# Shaping a nanobody against 3-aminobutyryl-CoA ammonia lyase

A phenylalanine lies exposed on the strands of 3-aminobutyryl-CoA ammonia lyase from Clostridium, surrounded by small hydrophobic side chains, arginines and glutamates. That patch and the loops beside it are our target, and the binder is a nanobody of 123 residues. Nothing here has been made or measured, so every structure and binding effect is a prediction.

The target sequence: MAFVKPEKNYETMIRVRLSSGDAHYAGELVNGSHAIELMGDAATELMIMHDGNEGQCIGYDTIQFTAPMYAGDFLEVAARIIGIEGNKRKVQCRAFKIATNARIKEQDSAVDVLETPVMTSEAIATYVVPEK

The starting nanobody: QVQLVESGGGLVQAGGSLRLSCTASGRTSSISLMAWFRQAPGKERDRVSAIRTSWPYTWYHDSVKGRFTISRDNAKNTVYLQMNSLKPEDTAVYYCAARDFFDYDGNGDYSYWGQGTQVTVSS

The two are predicted to dock like this:
Amino acid sequence: MAFVKPEKNYETMIRVRLSSGDAHYAGELVNGSHAIELMGDAATELMIMHDGNEGQCIGYDTIQFTAPMYAGDFLEVAARIIGIEGNKRKVQCRAFKIATNARIKEQDSAVDVLETPVMTSEAIATYVVPEK
Amino acid sequence: QVQLVESGGGLVQAGGSLRLSCTASGRTSSISLMAWFRQAPGKERDRVSAIRTSWPYTWYHDSVKGRFTISRDNAKNTVYLQMNSLKPEDTAVYYCAARDFFDYDGNGDYSYWGQGTQVTVSS
Repeated sequence: MAFVKPEKNYETMIRVRLSSGDAHYAGELVNGSHAIELMGDAATELMIMHDGNEGQCIGYDTIQFTAPMYAGDFLEVAARIIGIEGNKRKVQCRAFKIATNARIKEQDSAVDVLETPVMTSEAIATYVVPEK
Repeated sequence: QVQLVESGGGLVQAGGSLRLSCTASGRTSSISLMAWFRQAPGKERDRVSAIRTSWPYTWYHDSVKGRFTISRDNAKNTVYLQMNSLKPEDTAVYYCAARDFFDYDGNGDYSYWGQGTQVTVSS
């Protein structure tokens, strides 16, 4: 009927680096759909930890892209269960850029570690697990 | 849902040292960033130093670089501020603050604050 807040906090975080192969747009930009894939990875890890089952995403209530991502960026992607209803889990996901190329001439490998991580994307998704 | 408790403030002579501690309790697994702020009488609250919880990255205000060191003990959920070579200008109430992955409001704001600890540096 309605989602209820879990009594315990079930949260996880994965750290990933975006590759040149993830960049599909000018300027080494990475498609927002890749952020959805990464948020799905974090959510799946969370489902395994909670239910012993990967579950299946059946939809998203919201998806928002709030900052660009580039090849070479490091992201921290977090997920938590915010609701439970029968075999359904409502999962909140957020991705944060924590380091990016410094864009310094003749220092191609220089990296800016961001003072304050920048949120690039967020989503709320519904996952289902097998009944019983 | 996170509580922050500061300790270690007090009175010290100029040139002296103090070590502040901030212990986090409650739902701490989603904390992404912790910081020390200070507010002197009649002045705005300023960020003094910050530390990420997962990646070894620290930040310092220019006025304290080389004198203050922030560190973290992950096992104790505690952040420290070692303050050396203290000056009368460092006199302030020092606040611990924390930012959370899920309570983020988009402008770098901190969701959780301690009640503060007084640091007084005398001539």

Residues are numbered sequentially along each chain, not by an antibody scheme. Every swap is in the nanobody, and each variant is built from and compared with the best design so far.

## 1. What does swapping phenylalanine 102 to tyrosine do?

It is predicted to impair binding. The binder's Phe102, in CDR3, lies against the target's Ala78 and Ala79, flanked by Glu11, Arg80 and Gln92, while its backbone hydrogen-bonds to Arg94. With tyrosine, no reliable pose emerges. The added hydroxyl may be hard to accommodate over the nonpolar alanines.

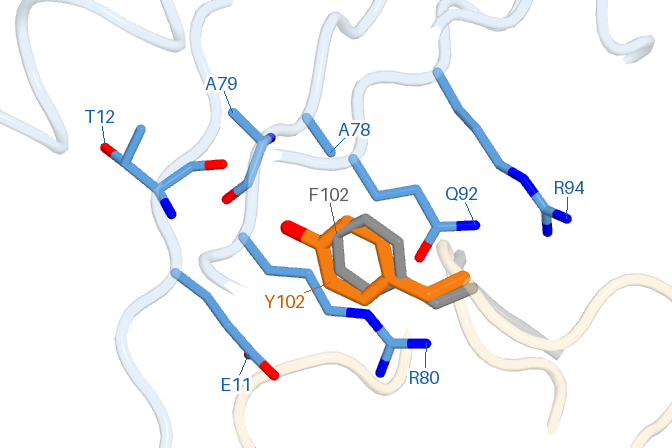
Phenylalanine 102 (gray) to tyrosine (orange), with target residues including Glu11, Ala78, Arg80 and Arg94 in blue. Throughout, dashed lines are the polar contacts of just the one model drawn; the text follows the consensus of the predictions, so the two can differ.

## 2. How does phenylalanine 102 to isoleucine fare?

This variant ranks lower, and its placement is uncertain. Isoleucine is hydrophobic too, but it is shorter and branches near the backbone, so it probably cannot cover the target's alanines as the ring does.

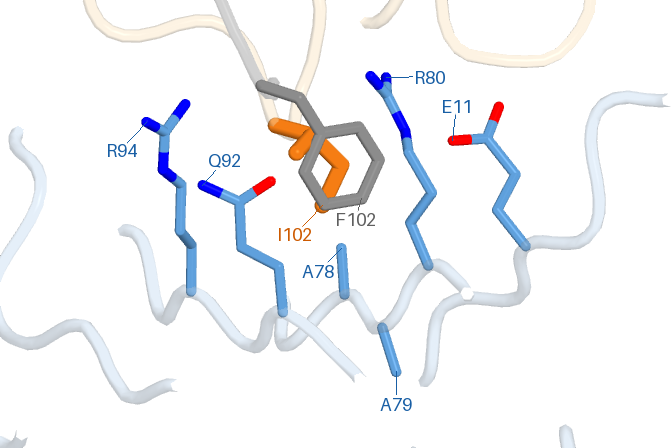
Phenylalanine 102 to isoleucine, beside the target's Ala78, Ala79 and Arg80.

## 3. What about leucine 33 to alanine with phenylalanine 102 to methionine?

Predicted binding is about unchanged, so neither swap is kept. The binder's Leu33, in CDR1, only grazes the target's Glu115 and Thr116, and alanine makes no lasting contact. Met102 retains the ring's contacts except Glu11, suggesting that a long, flexible hydrophobe can stand in.

Elsewhere, the binder's Asp100 gains a salt bridge to the target's Arg80, while the binder's Ser29, Arg52 and Arg99 lose hydrogen bonds.

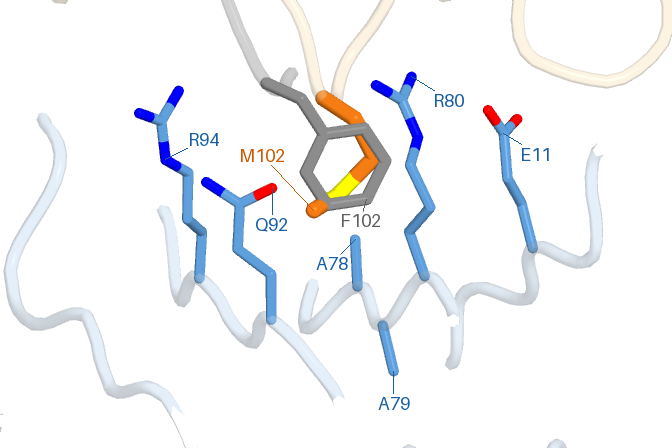
Phenylalanine 102 to methionine, among the target's Ala78, Ala79, Arg80 and Gln92.

## 4. What follows from serine 54 to arginine?

The swap is predicted to diminish binding. The binder's Ser54, in CDR2, hydrogen-bonds to the target's Arg15 and Glu76, whereas the arginine variant has no convincing pose. Arginine could in principle pair with Glu76, but its bulk and its charge likely sit poorly beside Arg15.

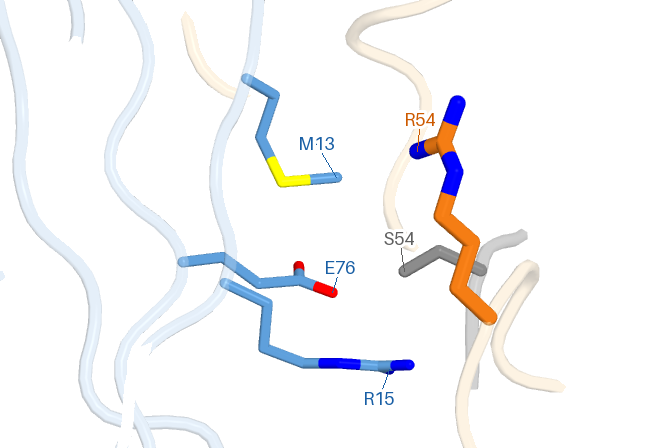
Serine 54 to arginine, near the target's Met13, Arg15 and Glu76.

## 5. How do serine 54 to alanine and phenylalanine 102 to leucine combine?

The pair ranks lower and cannot be placed with confidence. Alanine lacks the hydroxyl that bonds to the target's Arg15 and Glu76, and leucine offers the target's alanines less surface than a ring. Either loss could be responsible.

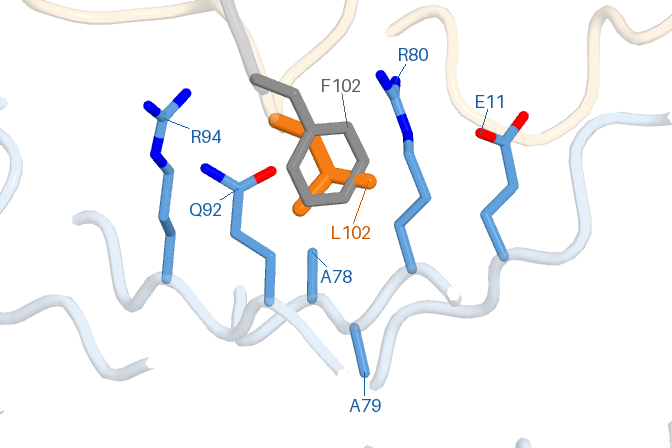
Phenylalanine 102 to leucine, with the target's Glu11, Ala78, Arg80 and Gln92.

## 6. What happens with serine 30 to lysine?

Predicted binding diminishes, and the pose becomes unclear. The binder's Ser30, in CDR1, merely brushes the target's Glu11, which looks like a natural partner for lysine. So faint a contact does not explain the result.

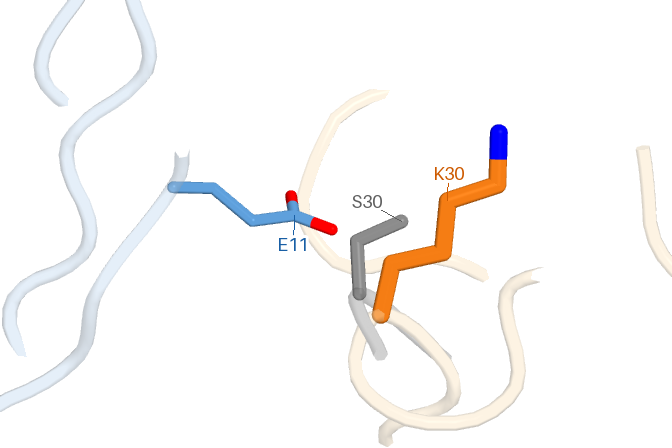
Serine 30 to lysine, next to the target's Glu11.

## 7. What comes of arginine 52 to lysine, tryptophan 59 to phenylalanine and arginine 99 to serine?

Together they are predicted to impair binding, and leave no dependable pose. All three original residues donate hydrogen bonds to the target: Arg52 to the backbone of Ile98 and Leu114, Trp59 to Glu115, and Arg99 to the backbone of Pro117. Lysine has fewer donor groups, phenylalanine has none and serine has little reach, but their effects cannot be separated.

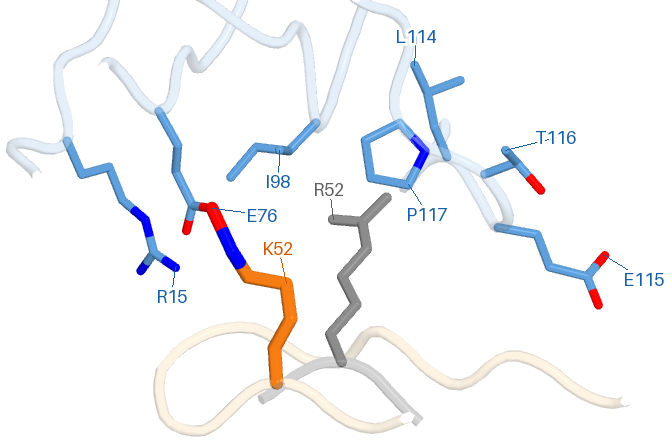
Arginine 52 to lysine, amid the target's Ile98, Leu114, Glu115 and Pro117.

## 8. And arginine 52 to phenylalanine with phenylalanine 102 to serine?

This variant ranks lower, with no trustworthy pose. Phenylalanine cannot reproduce the hydrogen bonds that the binder's Arg52 makes to the target's backbone, and serine is small and polar where a ring covered the target's alanines. Both are plausible costs.

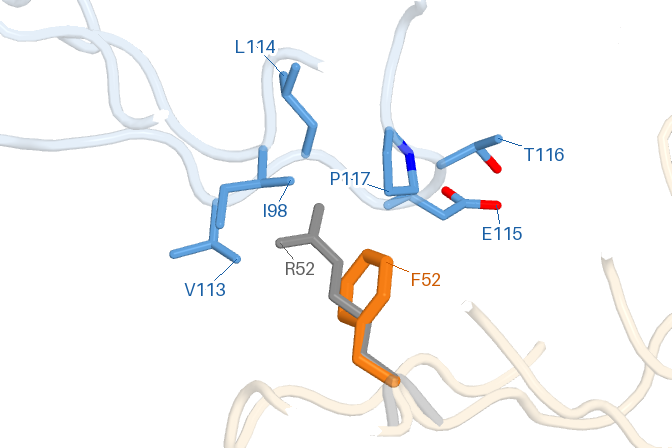
Arginine 52 to phenylalanine, laid onto the earlier design's pose near the target's Ile98, Leu114 and Pro117.

## 9. Where do phenylalanine 102 to histidine and tyrosine 104 to tryptophan lead?

The combination is predicted to diminish binding. The binder's Tyr104, in CDR3, rests against the target's Phe96 and Met119, and the variant's position is unresolved. Both sites stay aromatic, but histidine may be too polar for the alanine patch, or tryptophan too large for its spot.

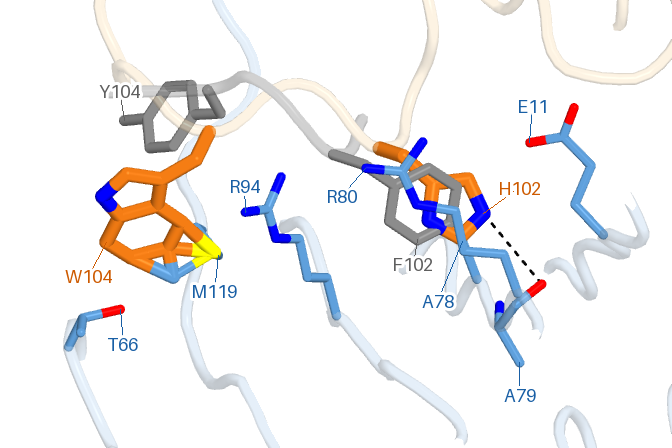
Phenylalanine 102 to histidine and tyrosine 104 to tryptophan, with the target's Ala78, Arg80, Arg94 and Met119.

## 10. What of serine 29 to proline, tyrosine 57 to serine and phenylalanine 102 to glycine?

The trio ranks lower and finds no clear pose. In the starting design, Ser29 hydrogen-bonds to the target's Glu11, and Tyr57 lies along its Val113, Leu114 and Glu115. The swaps strip a hydroxyl from CDR1 and a ring each from CDR2 and CDR3, so no single one can be blamed.

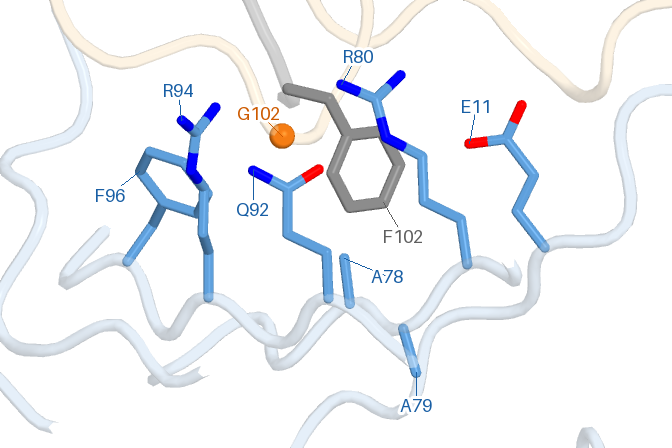
Phenylalanine 102 to glycine, facing the target's Ala78, Ala79, Arg80 and Arg94.

## 11. What does leucine 33 to isoleucine change?

It is predicted to improve binding, and this variant becomes the best design so far. Where leucine skims the target's Glu115 and Thr116, isoleucine settles against Pro117. Moving the branch point seems to bring nonpolar surface closer to the proline ring.

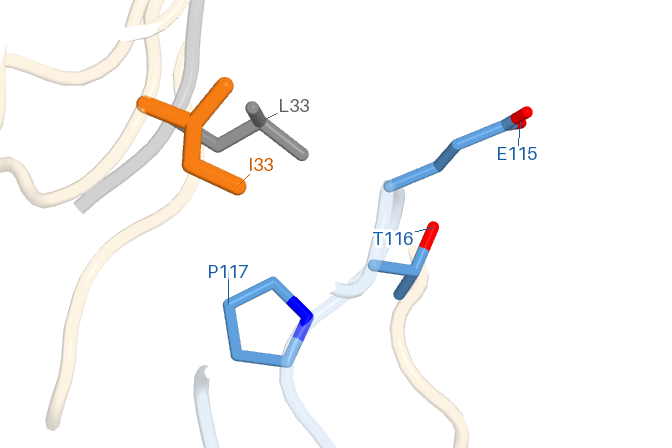
Leucine 33 to isoleucine, by the target's Glu115, Thr116 and Pro117.

## 12. How do arginine 27 to serine, serine 54 to tyrosine and phenylalanine 102 to glutamate fare?

They rank far lower, without a credible pose. The binder's Arg27 touches the target's Asn9 and forms a salt bridge with Glu11, though it also sits near the like-charged Arg80. Serine cannot make that bridge, tyrosine may crowd the target's Arg15, and glutamate would bring an acid close to Glu11. Any of these could contribute.

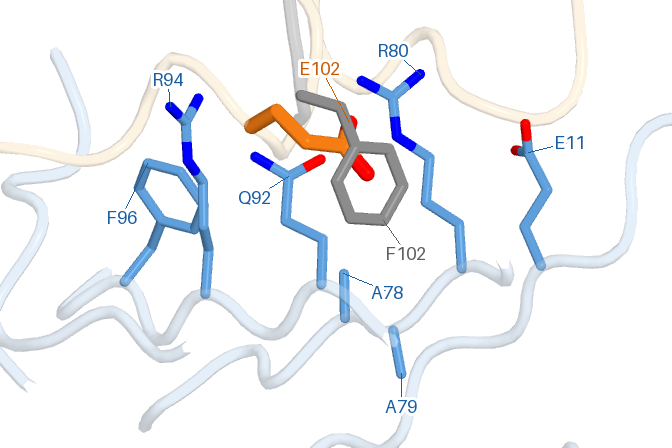
Phenylalanine 102 to glutamate, laid onto the earlier design's pose by the target's Glu11, Ala78 and Arg80.

## 13. What about isoleucine 33 to serine, tryptophan 55 to phenylalanine and arginine 99 to leucine?

This set is predicted to boost binding, and all three swaps carry forward. Ser33 gives up the contact with the target's Pro117. Phe55, in CDR2, still meets the target's Arg15 and Ile98 but trades Phe74 for Val113. Leu99 replaces a hydrogen bond to the Pro117 backbone with nonpolar contact along Thr116 and Pro117.

Nearby, the binder's Arg52 exchanges its backbone bonds for a salt bridge with the target's Glu76. The binder's Tyr104 now bonds to the Pro117 backbone, and its Phe102 leans on the target's Arg94. The gain may lie in this wider rearrangement.

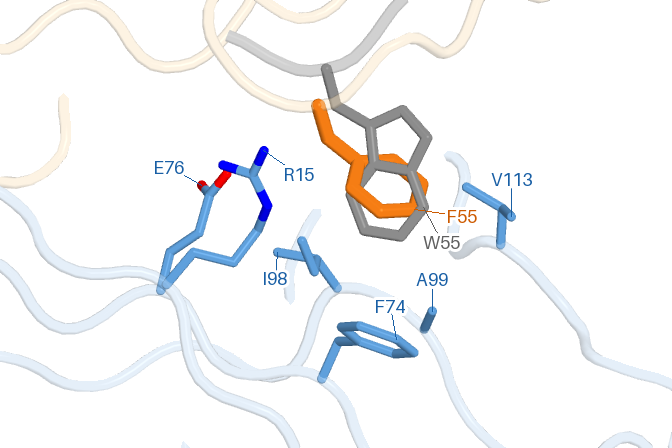
Tryptophan 55 to phenylalanine, among the target's Arg15, Phe74, Ile98 and Val113.

## 14. What results from serine 30 to aspartate with tyrosine 104 to glutamate?

The pair is predicted to impair binding severely, and the pose is in doubt. The backbone of the binder's Ser30 now bonds to the target's Glu11, which could repel an aspartate. The binder's Tyr104 covers the target's Phe96 and Pro117 and hydrogen-bonds to Arg94 and Pro117. Glutamate is a poor substitute for that ring, though the two effects are not separated.

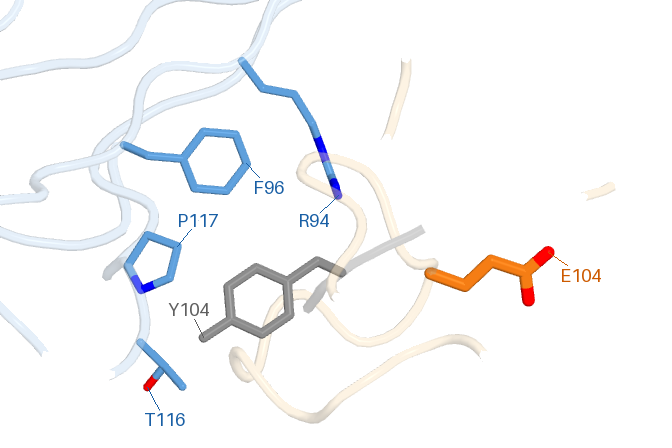
Tyrosine 104 to glutamate, laid onto the earlier design's pose near the target's Arg94, Phe96 and Pro117.

## 15. What do phenylalanine 55 to tryptophan and proline 56 to glycine do?

This variant ranks far higher, and both swaps are kept. Trp55 meets the same target residues as phenylalanine did, Arg15, Ile98 and Val113, and position 56 has no stable contact before or after. The binder's Ser54 even loses some hydrogen bonding, and its Arg52 leaves the target's Ile98.

The contacts therefore do not account for the gain. Perhaps glycine lets CDR2 bend so that the larger ring sits better, but neither swap is tried alone.

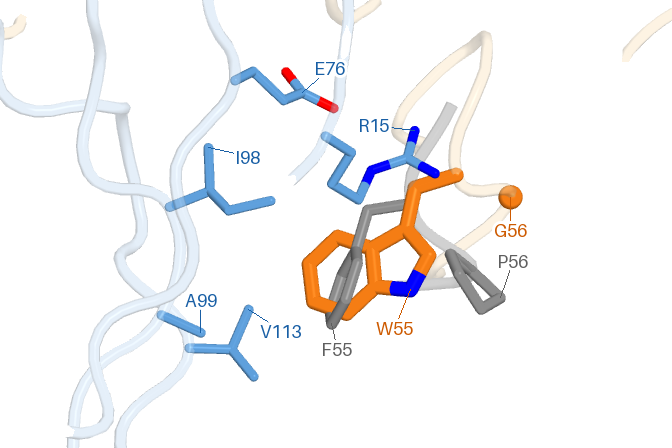
Phenylalanine 55 to tryptophan and proline 56 to glycine, beside the target's Arg15, Ile98 and Val113.

## 16. What happens with leucine 99 to arginine?

Predicted binding holds about level, so leucine stays. Arginine trades contact with the target's Thr116 and Pro117 for a salt bridge and a backbone hydrogen bond to Glu115.

The binder's Ala50 also reaches Glu115, and its Ser54 regains hydrogen bonds. Meanwhile, the binder's Arg47 loses its bond to the Glu115 backbone, and its Tyr110 leaves the target's Thr116. These changes appear to cancel.

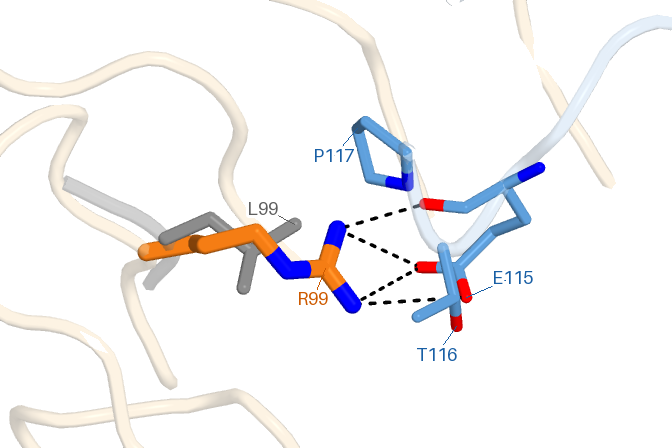
Leucine 99 to arginine, alongside the target's Glu115, Thr116 and Pro117.

## What does this target want from a binder?

The best design overall is variant 15: QVQLVESGGGLVQAGGSLRLSCTASGRTSSISSMAWFRQAPGKERDRVSAIRTSWGYTWYHDSVKGRFTISRDNAKNTVYLQMNSLKPEDTAVYYCAALDFFDYDGNGDYSYWGQGTQVTVSS

It differs from the start by leucine 33 to serine, proline 56 to glycine and arginine 99 to leucine. It ranks far higher than the starting nanobody, although its modelled interface is only moderately confident.

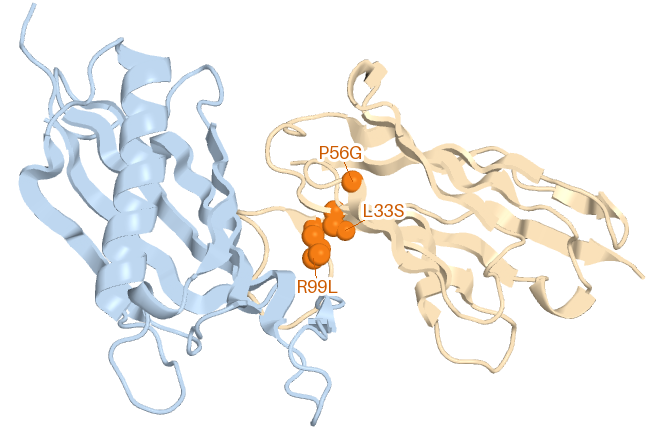
The final complex, with the target in pale blue, the binder in pale orange and side chains that differ from the start as orange spheres.

The predictions favor an aromatic CDR3 lying across the target's strands. The binder's Phe101 covers the target's Met13, Glu76, Ala78 and Phe96, Phe102 covers the alanine patch, and Tyr104 spans Phe96 and Pro117. All three bond to the target's Arg94 through their backbones. Position 102 appears to need a large nonpolar side chain, with methionine the only replacement seen in a variant that holds its rank.

In CDR2, they favor Arg52 against the target's Leu114 and Pro117, a small polar Ser54 by Arg15, and Trp55 over Ile98 and Val113, paired with Gly56. In CDR1, the favored designs keep Ser29 and Ser30 hydrogen-bonded to the target's Glu11. Position 99 takes leucine or arginine, and position 33 need not touch the target.

The predictions argue against tyrosine or isoleucine at 102, arginine at 54 and lysine at 30. On the weaker evidence of combined swaps, they also favor avoiding small or polar side chains at 102, acids at 30 or 104, and replacements for Arg52.